Q: What are the two sequences?

A: The target is a DUF1706 domain-containing protein from Lactobacillales, possibly just one domain: MKTYTDKAELVKEIKNSYQKYIDEFEEIPEELSDKQVENVDRTPSENLSYQLGWLSLLLDWETTEQQGLNVFTPAKGYKWNNLGGLYKSFYNEYGKLTLFEQKECLDKKVVDLCIWIVK

The starting binder is a nanobody, numbered sequentially rather than by an antibody scheme: QVQLVESGGGLVQAGGSLRLSCAASGNISGFGAMGWYRQTPGSQRELVATILVYDFDSAGNTNYVDSVKGRFTISGDNAKNTVYLQMSSLKPEDTAVYYCNLEPFIPRRLGEYDYWGQGTQVTVSS

The predicted pose of the binder on its target:
């Protein structure tokens, strides 16, 4: 893990990385949300669901720790040797959304993460 | 691009110790889960240990498979982008190829999910 001596530098890198990621979805129409992308294991909807799932868990872990409660990683009811099951849970939860809605949610998660880092 | 390079494997007597290292090259944006998995021929890769690598200064949550609890310790050095597996009280059953894995939490590219190293052999002789 790269160490950052300035929280502003870390936030800048996160925003840059996210922008590169989300830009790849700009030309994907909703009709193709469940279609396999060339040389990618997941559909567009599954890609966004995967990222939504991980960012949601990350933010939840931080909130749970700040409340003095126990954190169960990767998630309650899942073990690190069953990530396939965890990923399916992400797809089920977030795959109900359109690509547009998923992108809006992910934008908000990234903003929340950046706000949390600089606090 | 992130690349993972394992080192520290080798031949060791039962009861001995080894320290595996996994160095990540590239910028991984400070948040992820790193782990060690192992595989013997004809079997699936199995979890050994994981560590959450997140925020500036926090040591992450760790998890271990039961068979290595109390014998193996996973740790990170964020300054070096490196995760270690300290293996003690090694048994012949620990003989395997050990693989490093990184699950980044921050999106980077479409189709860029987790990363695997090429593996390092650990052989524990009787």
């Amino acid at each position: 893990m790269k160490t950052y001596t300035d929280k502003a530098e870390l936030v800048k890198e996160i925003k840059n990385s996210y922008q590169k990621y989300i830009d790849e979805f700009e030309e994907i129409p909703e009709e193709l949300s469940d279609k396999q992308v060339e040389n990618v294991d997941r559909t567009p909807s599954e890609n966004l669901s995967y990222q939504l799932g991980w960012l949601s868990l990350l933010l939840d872990w931080e909130t749970t720790e700040q409340q003095g409660l126990n954190v169960f990683t990767p998630a309650k009811g899942y073990k690190w040797n069953n990530l396939g099951g965890l990923y399916k849970s992400f797809y089920n939860e977030y795959g109900k959304l359109t690509l547009f809605e998923q992108k809006e949610c992910l934008d908000k998660k990234v903003v929340d993460l950046c706000i949390w880092i600089v606090k | 691009q992130v690349q993972l390079v394992e080192s520290g494997g080798g031949l060791v007597q039962a009861g001995g110790s080894l320290r595996l290292s996994c160095a990540a090259s590239g910028n991984i944006s400070g948040f992820g889960a790193m782990g060690w998995y192992r595989q013997t021929p004809g079997s699936q890769r199995e979890l050994v240990a994981t560590i959450l690598v997140y925020d500036f200064d926090s040591a992450g949550n760790t998890n271990y498979v039961d068979s290595v609890k109390g014998r193996f310790t996973i740790s990170g050095d964020n300054a070096k982008n490196t995760v270690y597996l300290q293996m003690s009280s090694l048994k012949p059953e620990d003989t395997a190829v050990y693989y490093c894995n990184l699950e980044p939490f921050i999106p980077r590219r479409l189709g860029e999910y987790d990363y695997w190293g090429q593996g390092t052999q650990v052989t524990v002789s009787s």

Q: Where does it sit?

A: Against a largely helical surface, where hydrophobic target residues such as I14, W54 and L58 lie near polar E24, N47 and Q51, with W80 on a neighbouring loop. All structures and binding effects here, however plausible, are computed rather than measured.

Q: Does F56L with F105Y improve binding?

A: No, a large predicted regression, with no reliable pose. The binder's F105, in CDR3, lies against target W54, L58 and W61, where a hydroxyl may be unwelcome. CDR2's F56 only grazes target D6, but neither edit is tested alone.

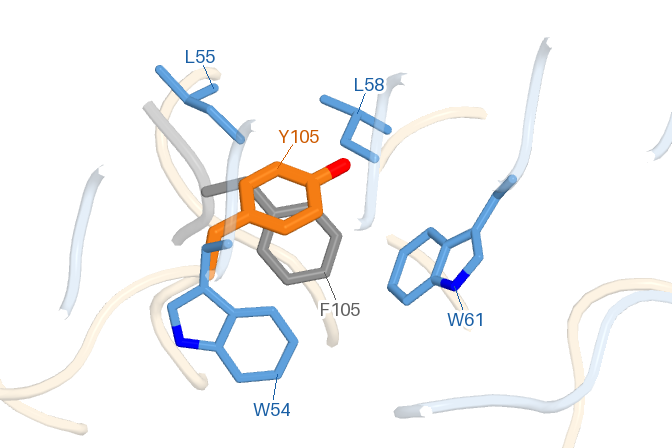
F105Y overlaid on the earlier pose near W54, L58 and W61, with the old side chain gray, the new orange and target residues blue. Each close-up shows one of several predicted models, with close polar atoms joined by dashes; the text goes by what most predictions agree on, which may be fewer bonds.

Q: Does Y113E with D114W make a weaker binder?

A: Yes, far weaker in prediction, and no pose is dependable. CDR3's Y113 rests on target R42, N47 and Y50 and hydrogen-bonds to N47, while D114 skims Y50. Swapping ring and acid may upset this patch.

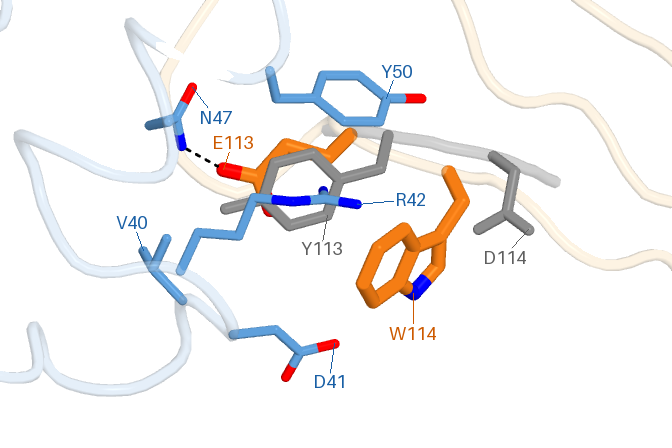
Y113E and D114W near target R42, N47 and Y50.

Q: Does A33Y with R109V hold on as well?

A: No, it is predicted to hold far less well, without a settled pose. CDR1's small A33 meets target W80, so tyrosine may crowd it. CDR3's R109 only brushes target Y21 and E24.

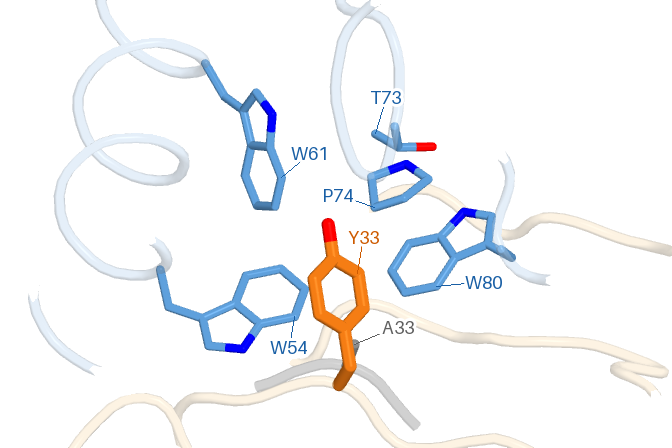
A33Y near target W61, T73 and W80.

Q: Are N27S, S29R and G30K together an upgrade?

A: No, a large predicted downgrade, with placement uncertain. The original CDR1 residues lightly touch the target's N-terminal region, so the contacts explain little. Long, charged replacements might disturb the loop.

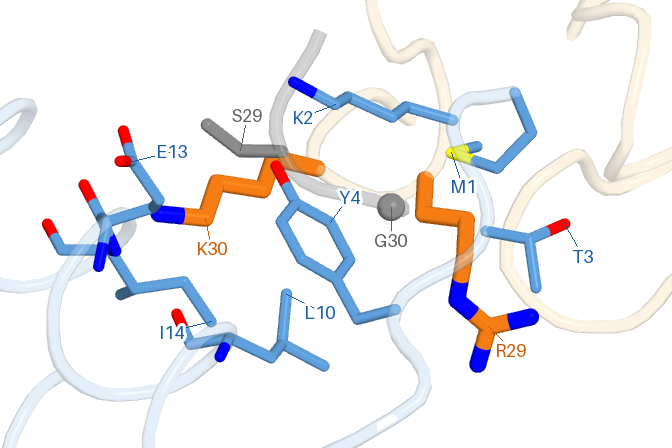
S29R and G30K overlaid on the earlier pose near target Y4, L10 and E13.

Q: True or false: E103D with Y113F changes binding very little.

A: False; predicted binding deteriorates sharply, leaving no trustworthy pose. CDR3's E103 hydrogen-bonds to target Y50, W54 and Y87, which shorter aspartate may not reach. Phenylalanine also lacks Y113's hydroxyl.

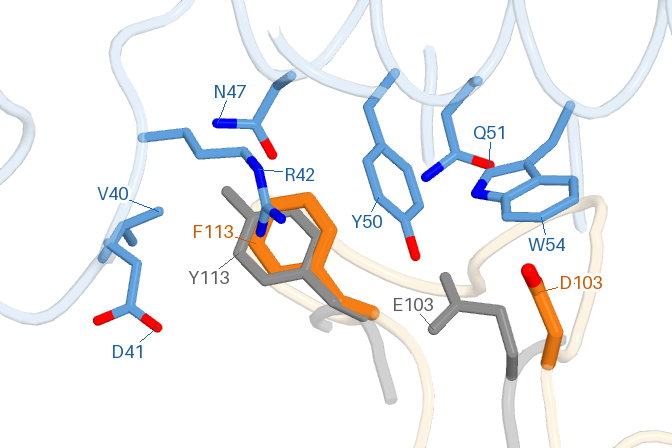
E103D and Y113F near target N47, Y50 and W54.

Q: Is G30K with F56L an improvement?

A: No, a large predicted regression, again without a reliable pose. Both original residues hardly meet the target, so lost contacts don't explain it.

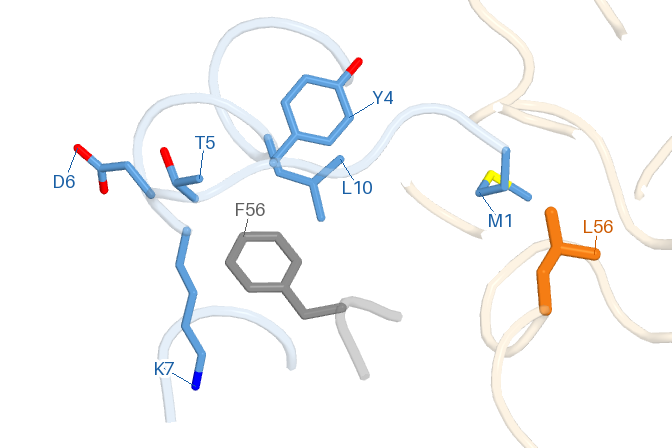
F56L overlaid on the earlier pose near target D6, K7 and L10.

Q: Does V53T with L110M weaken binding?

A: Not weaker; predicted stronger, in fact, and this becomes the parent sequence. CDR3's M110 keeps leucine's contacts with target E24, F25 and N47 and adds V37 and V40, suggesting that a flexible hydrophobic chain fits further in. CDR2's position 53 lets go of target M1. The edits' shares can't be separated.

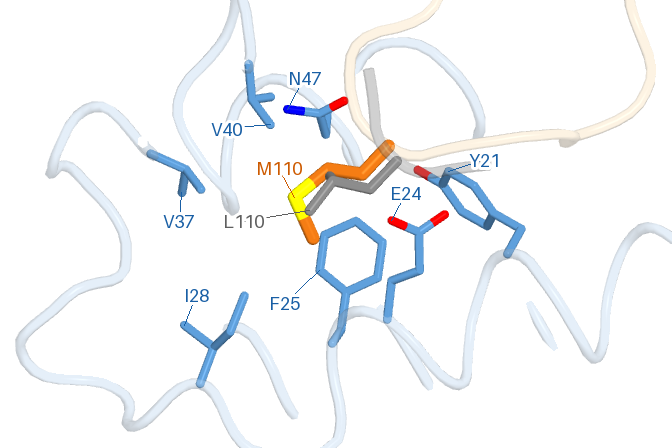
L110M near target F25, V37 and V40.

Q: Does P107R with M110I hold on as well as that parent sequence?

A: No, far less well in prediction, with no convincing pose. CDR3's P107 sits against target Y18, Y21 and Q51. Arginine could reshape the loop, or branched isoleucine could fit methionine's niche poorly.

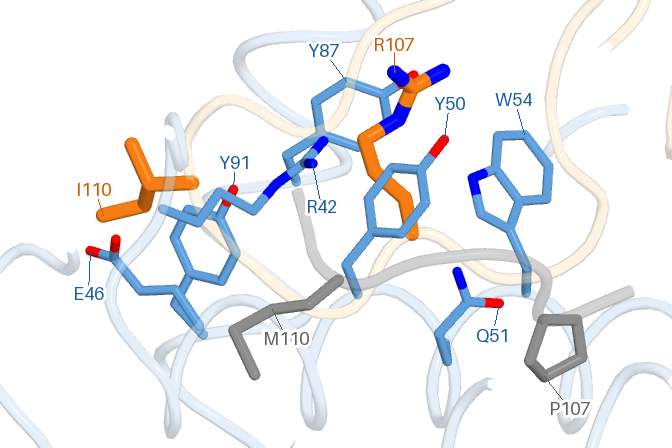
M110I and P107R overlaid on the earlier pose, with target R42, Y50 and Q51.

Q: Is F31I with F56Y an upgrade?

A: No, a predicted sideways move, so the parent sequence stays. CDR1's F31 spans target L10, I14, L58 and I117, whereas isoleucine reaches only I14. Position 56 loses target E62 and W116, which it touches in the parent sequence. New CDR3 contacts with target S17, Y18 and Y21 may compensate.

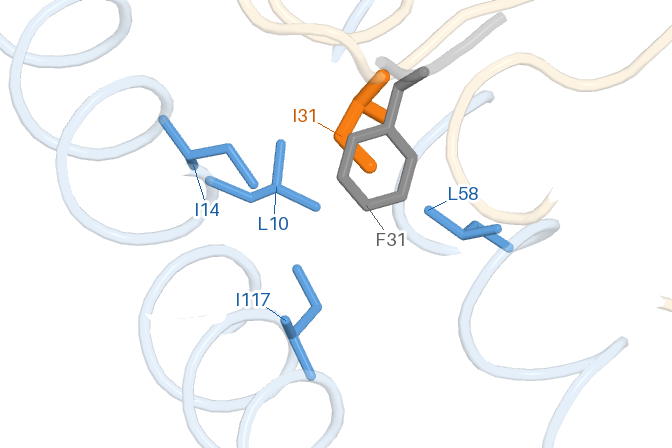
F31I near target L10, I14, L58 and I117.

Q: True or false: G30P, P107R and R108H together change binding very little.

A: False; predicted binding improves, and all three carry forward. The binder's P30 gains target L10, and H108 settles against S17. R107 lies along target Y21, Y50 and Q51 and forms a salt bridge with D41, despite the nearby positive R42. Arginine can evidently fit here, which casts suspicion on M110I in round eight.

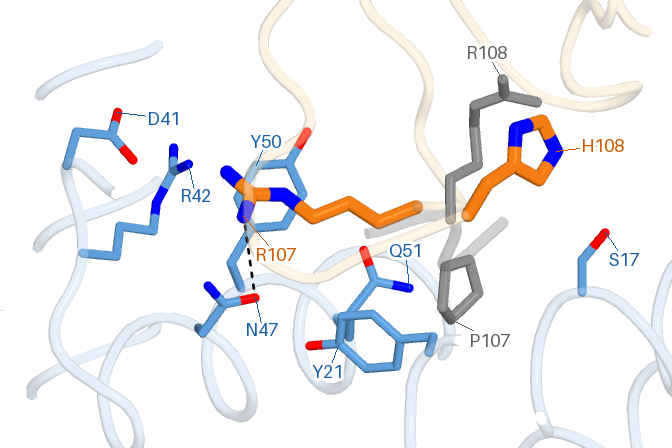
P107R and R108H near target S17, Y21, D41 and Q51.

Q: Does Y113V represent an improvement?

A: Yes, a predicted improvement, and it joins the parent sequence. Tyrosine by now leans on target D41 and hydrogen-bonds to its backbone, while valine scarcely reaches it. The contacts don't explain the gain, but this lone edit shows that the ring is dispensable here.

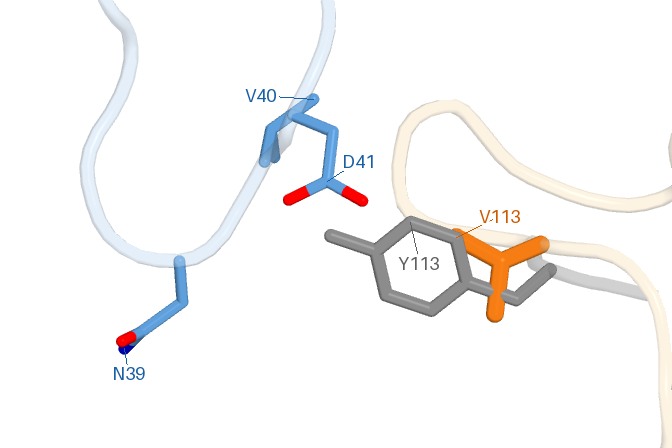
Y113V near target V40 and D41.

Q: Does F56L with H108T give a weaker binder?

A: Not weaker; it is predicted stronger, and both edits are kept. Binder position 56 has no lasting contact either way, and 108 stays against target S17, so the cause is unclear. F56L is tolerated here despite appearing in earlier setbacks.

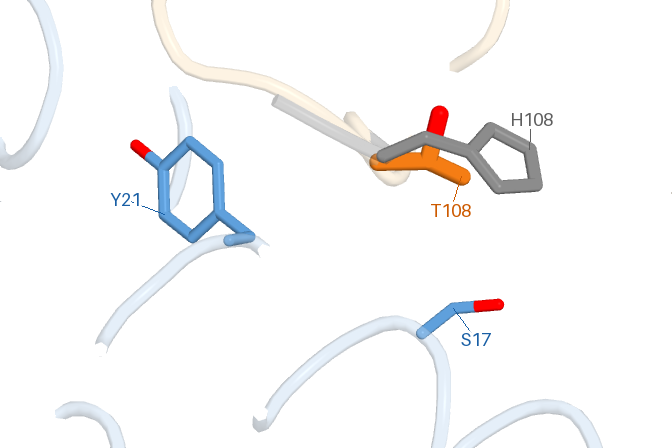
H108T near target S17 and Y21.

Q: With F105L, I106L and M110R, does it hold on as well?

A: No, its predicted hold is far poorer. The binder's L105 keeps target W54 but loses L58, W61 and W80. Position 106 shifts from target L55 and L58 to I14, and R110 trades V37 and V40 for I28 and N47. Thinner hydrophobic packing is a plausible cause.

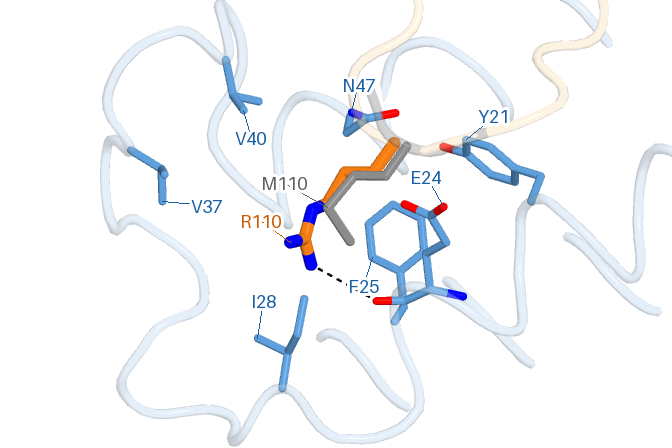
M110R near target E24, F25, I28 and N47.

Q: Is Y54L with F105D an upgrade?

A: No, a large predicted downgrade, with no credible pose. CDR2's Y54 has no persistent contact in the parent sequence, so suspicion falls on aspartate, which would put a charge among the target's tryptophans.

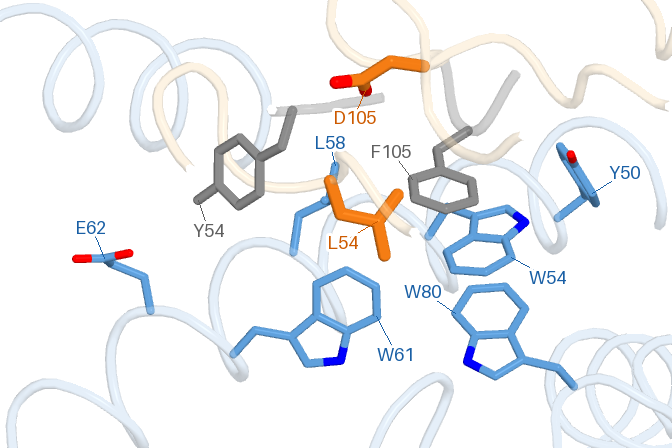
F105D and Y54L overlaid on the earlier pose near target W54, L58, W61 and W80.

Q: True or false: L52W, E103Y and V113K together change binding very little.

A: False; predicted binding deteriorates greatly. The binder's Y103 touches target L83 but gives up glutamate's hydrogen bonds to Y50 and Y87, a likely cost. CDR2's W52 adds target T73, K113 stays peripheral, and binder F105 and I106 both leave target L58.

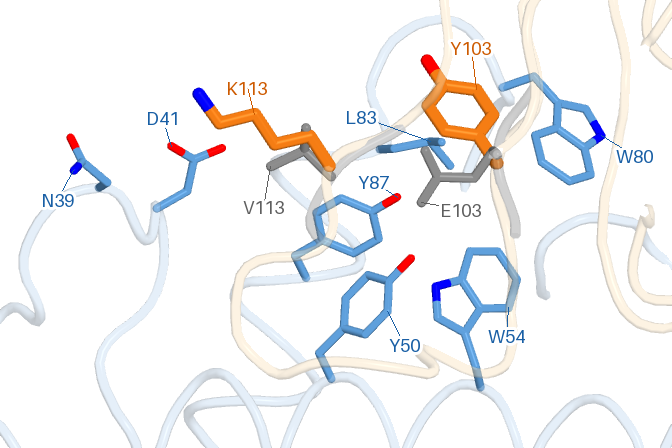
E103Y and V113K near target D41, Y50, L83 and Y87.

Q: Does L52F with R107L improve binding?

A: No, a predicted regression. The binder's L107 keeps the packing and escapes target R42's like charge, but loses arginine's hydrogen bond to Y50. F52 adds target T73, while binder I106 leaves L58 and T108 leaves S17. Either the lost bond or the extra bulk could be responsible.

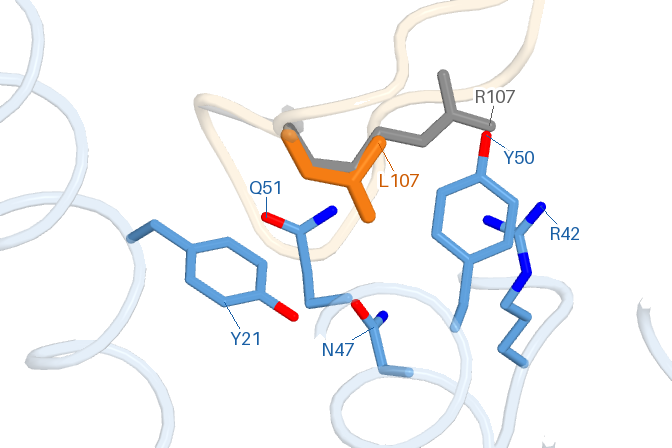
R107L near target Y21, R42, Y50 and Q51.

Q: Does F31R with T108L weaken binding?

A: Yes, it is predicted to be far weaker. The binder's R31 gains a salt bridge with target E62 but abandons I14, L113 and I117, while L108 still touches S17. The ion pair probably cannot repay the lost hydrophobic cover.

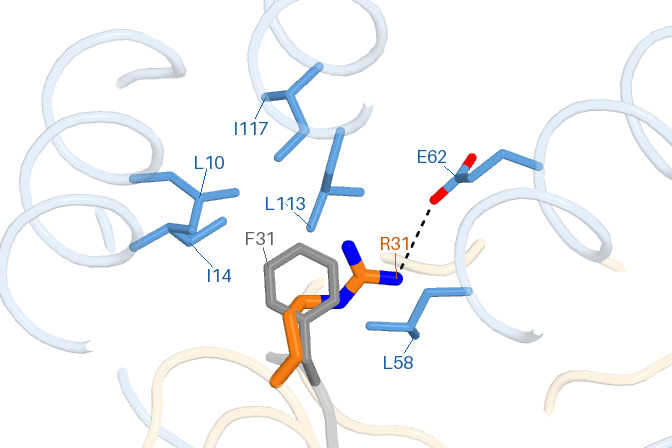
F31R near target I14, L58, E62 and I117.

Q: Which design comes out best?

A: The parent sequence from round twelve, with a confidently modelled interface and far better predicted binding than the start. It carries G30P, V53T, F56L, P107R, R108T, L110M and Y113V: QVQLVESGGGLVQAGGSLRLSCAASGNISPFGAMGWYRQTPGSQRELVATILTYDLDSAGNTNYVDSVKGRFTISGDNAKNTVYLQMSSLKPEDTAVYYCNLEPFIRTRMGEVDYWGQGTQVTVSS

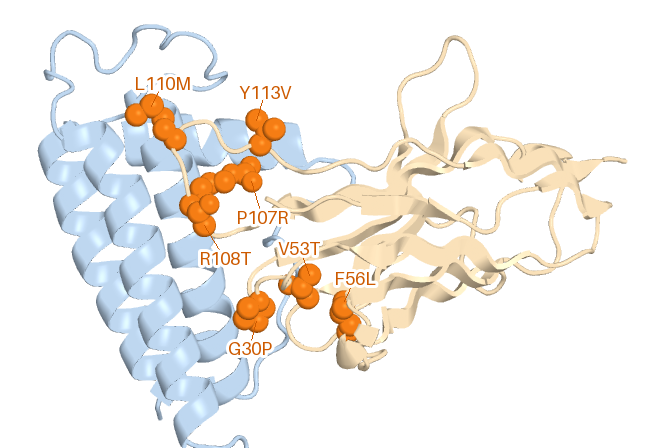
The final complex, with the target pale blue, the binder pale orange and side chains that differ from the start as orange spheres.

Q: What does this target want from a binder?

A: The predictions favor hydrophobic cover of its helices: binder F105 against target W54, L58, W61 and W80, I106 against L55 and L58, and flexible M110 against F25, V37 and V40. Position 31 suits a hydrophobic residue near target I14, either phenylalanine or, in one pairing, isoleucine. Binder A33, L47, T50 and L52 surround target W80.

On the polar side, they favor binder E103 hydrogen-bonding to target Y50 and Y87, and R107 combining packing with bonds to Y50 and Q51. At binder 113, valine is preferred to tyrosine.

They disfavor charge at binder 31, 105 or 110, larger residues at 33 or 52, and replacing E103. Those warnings remain inferences, since each such edit comes with others.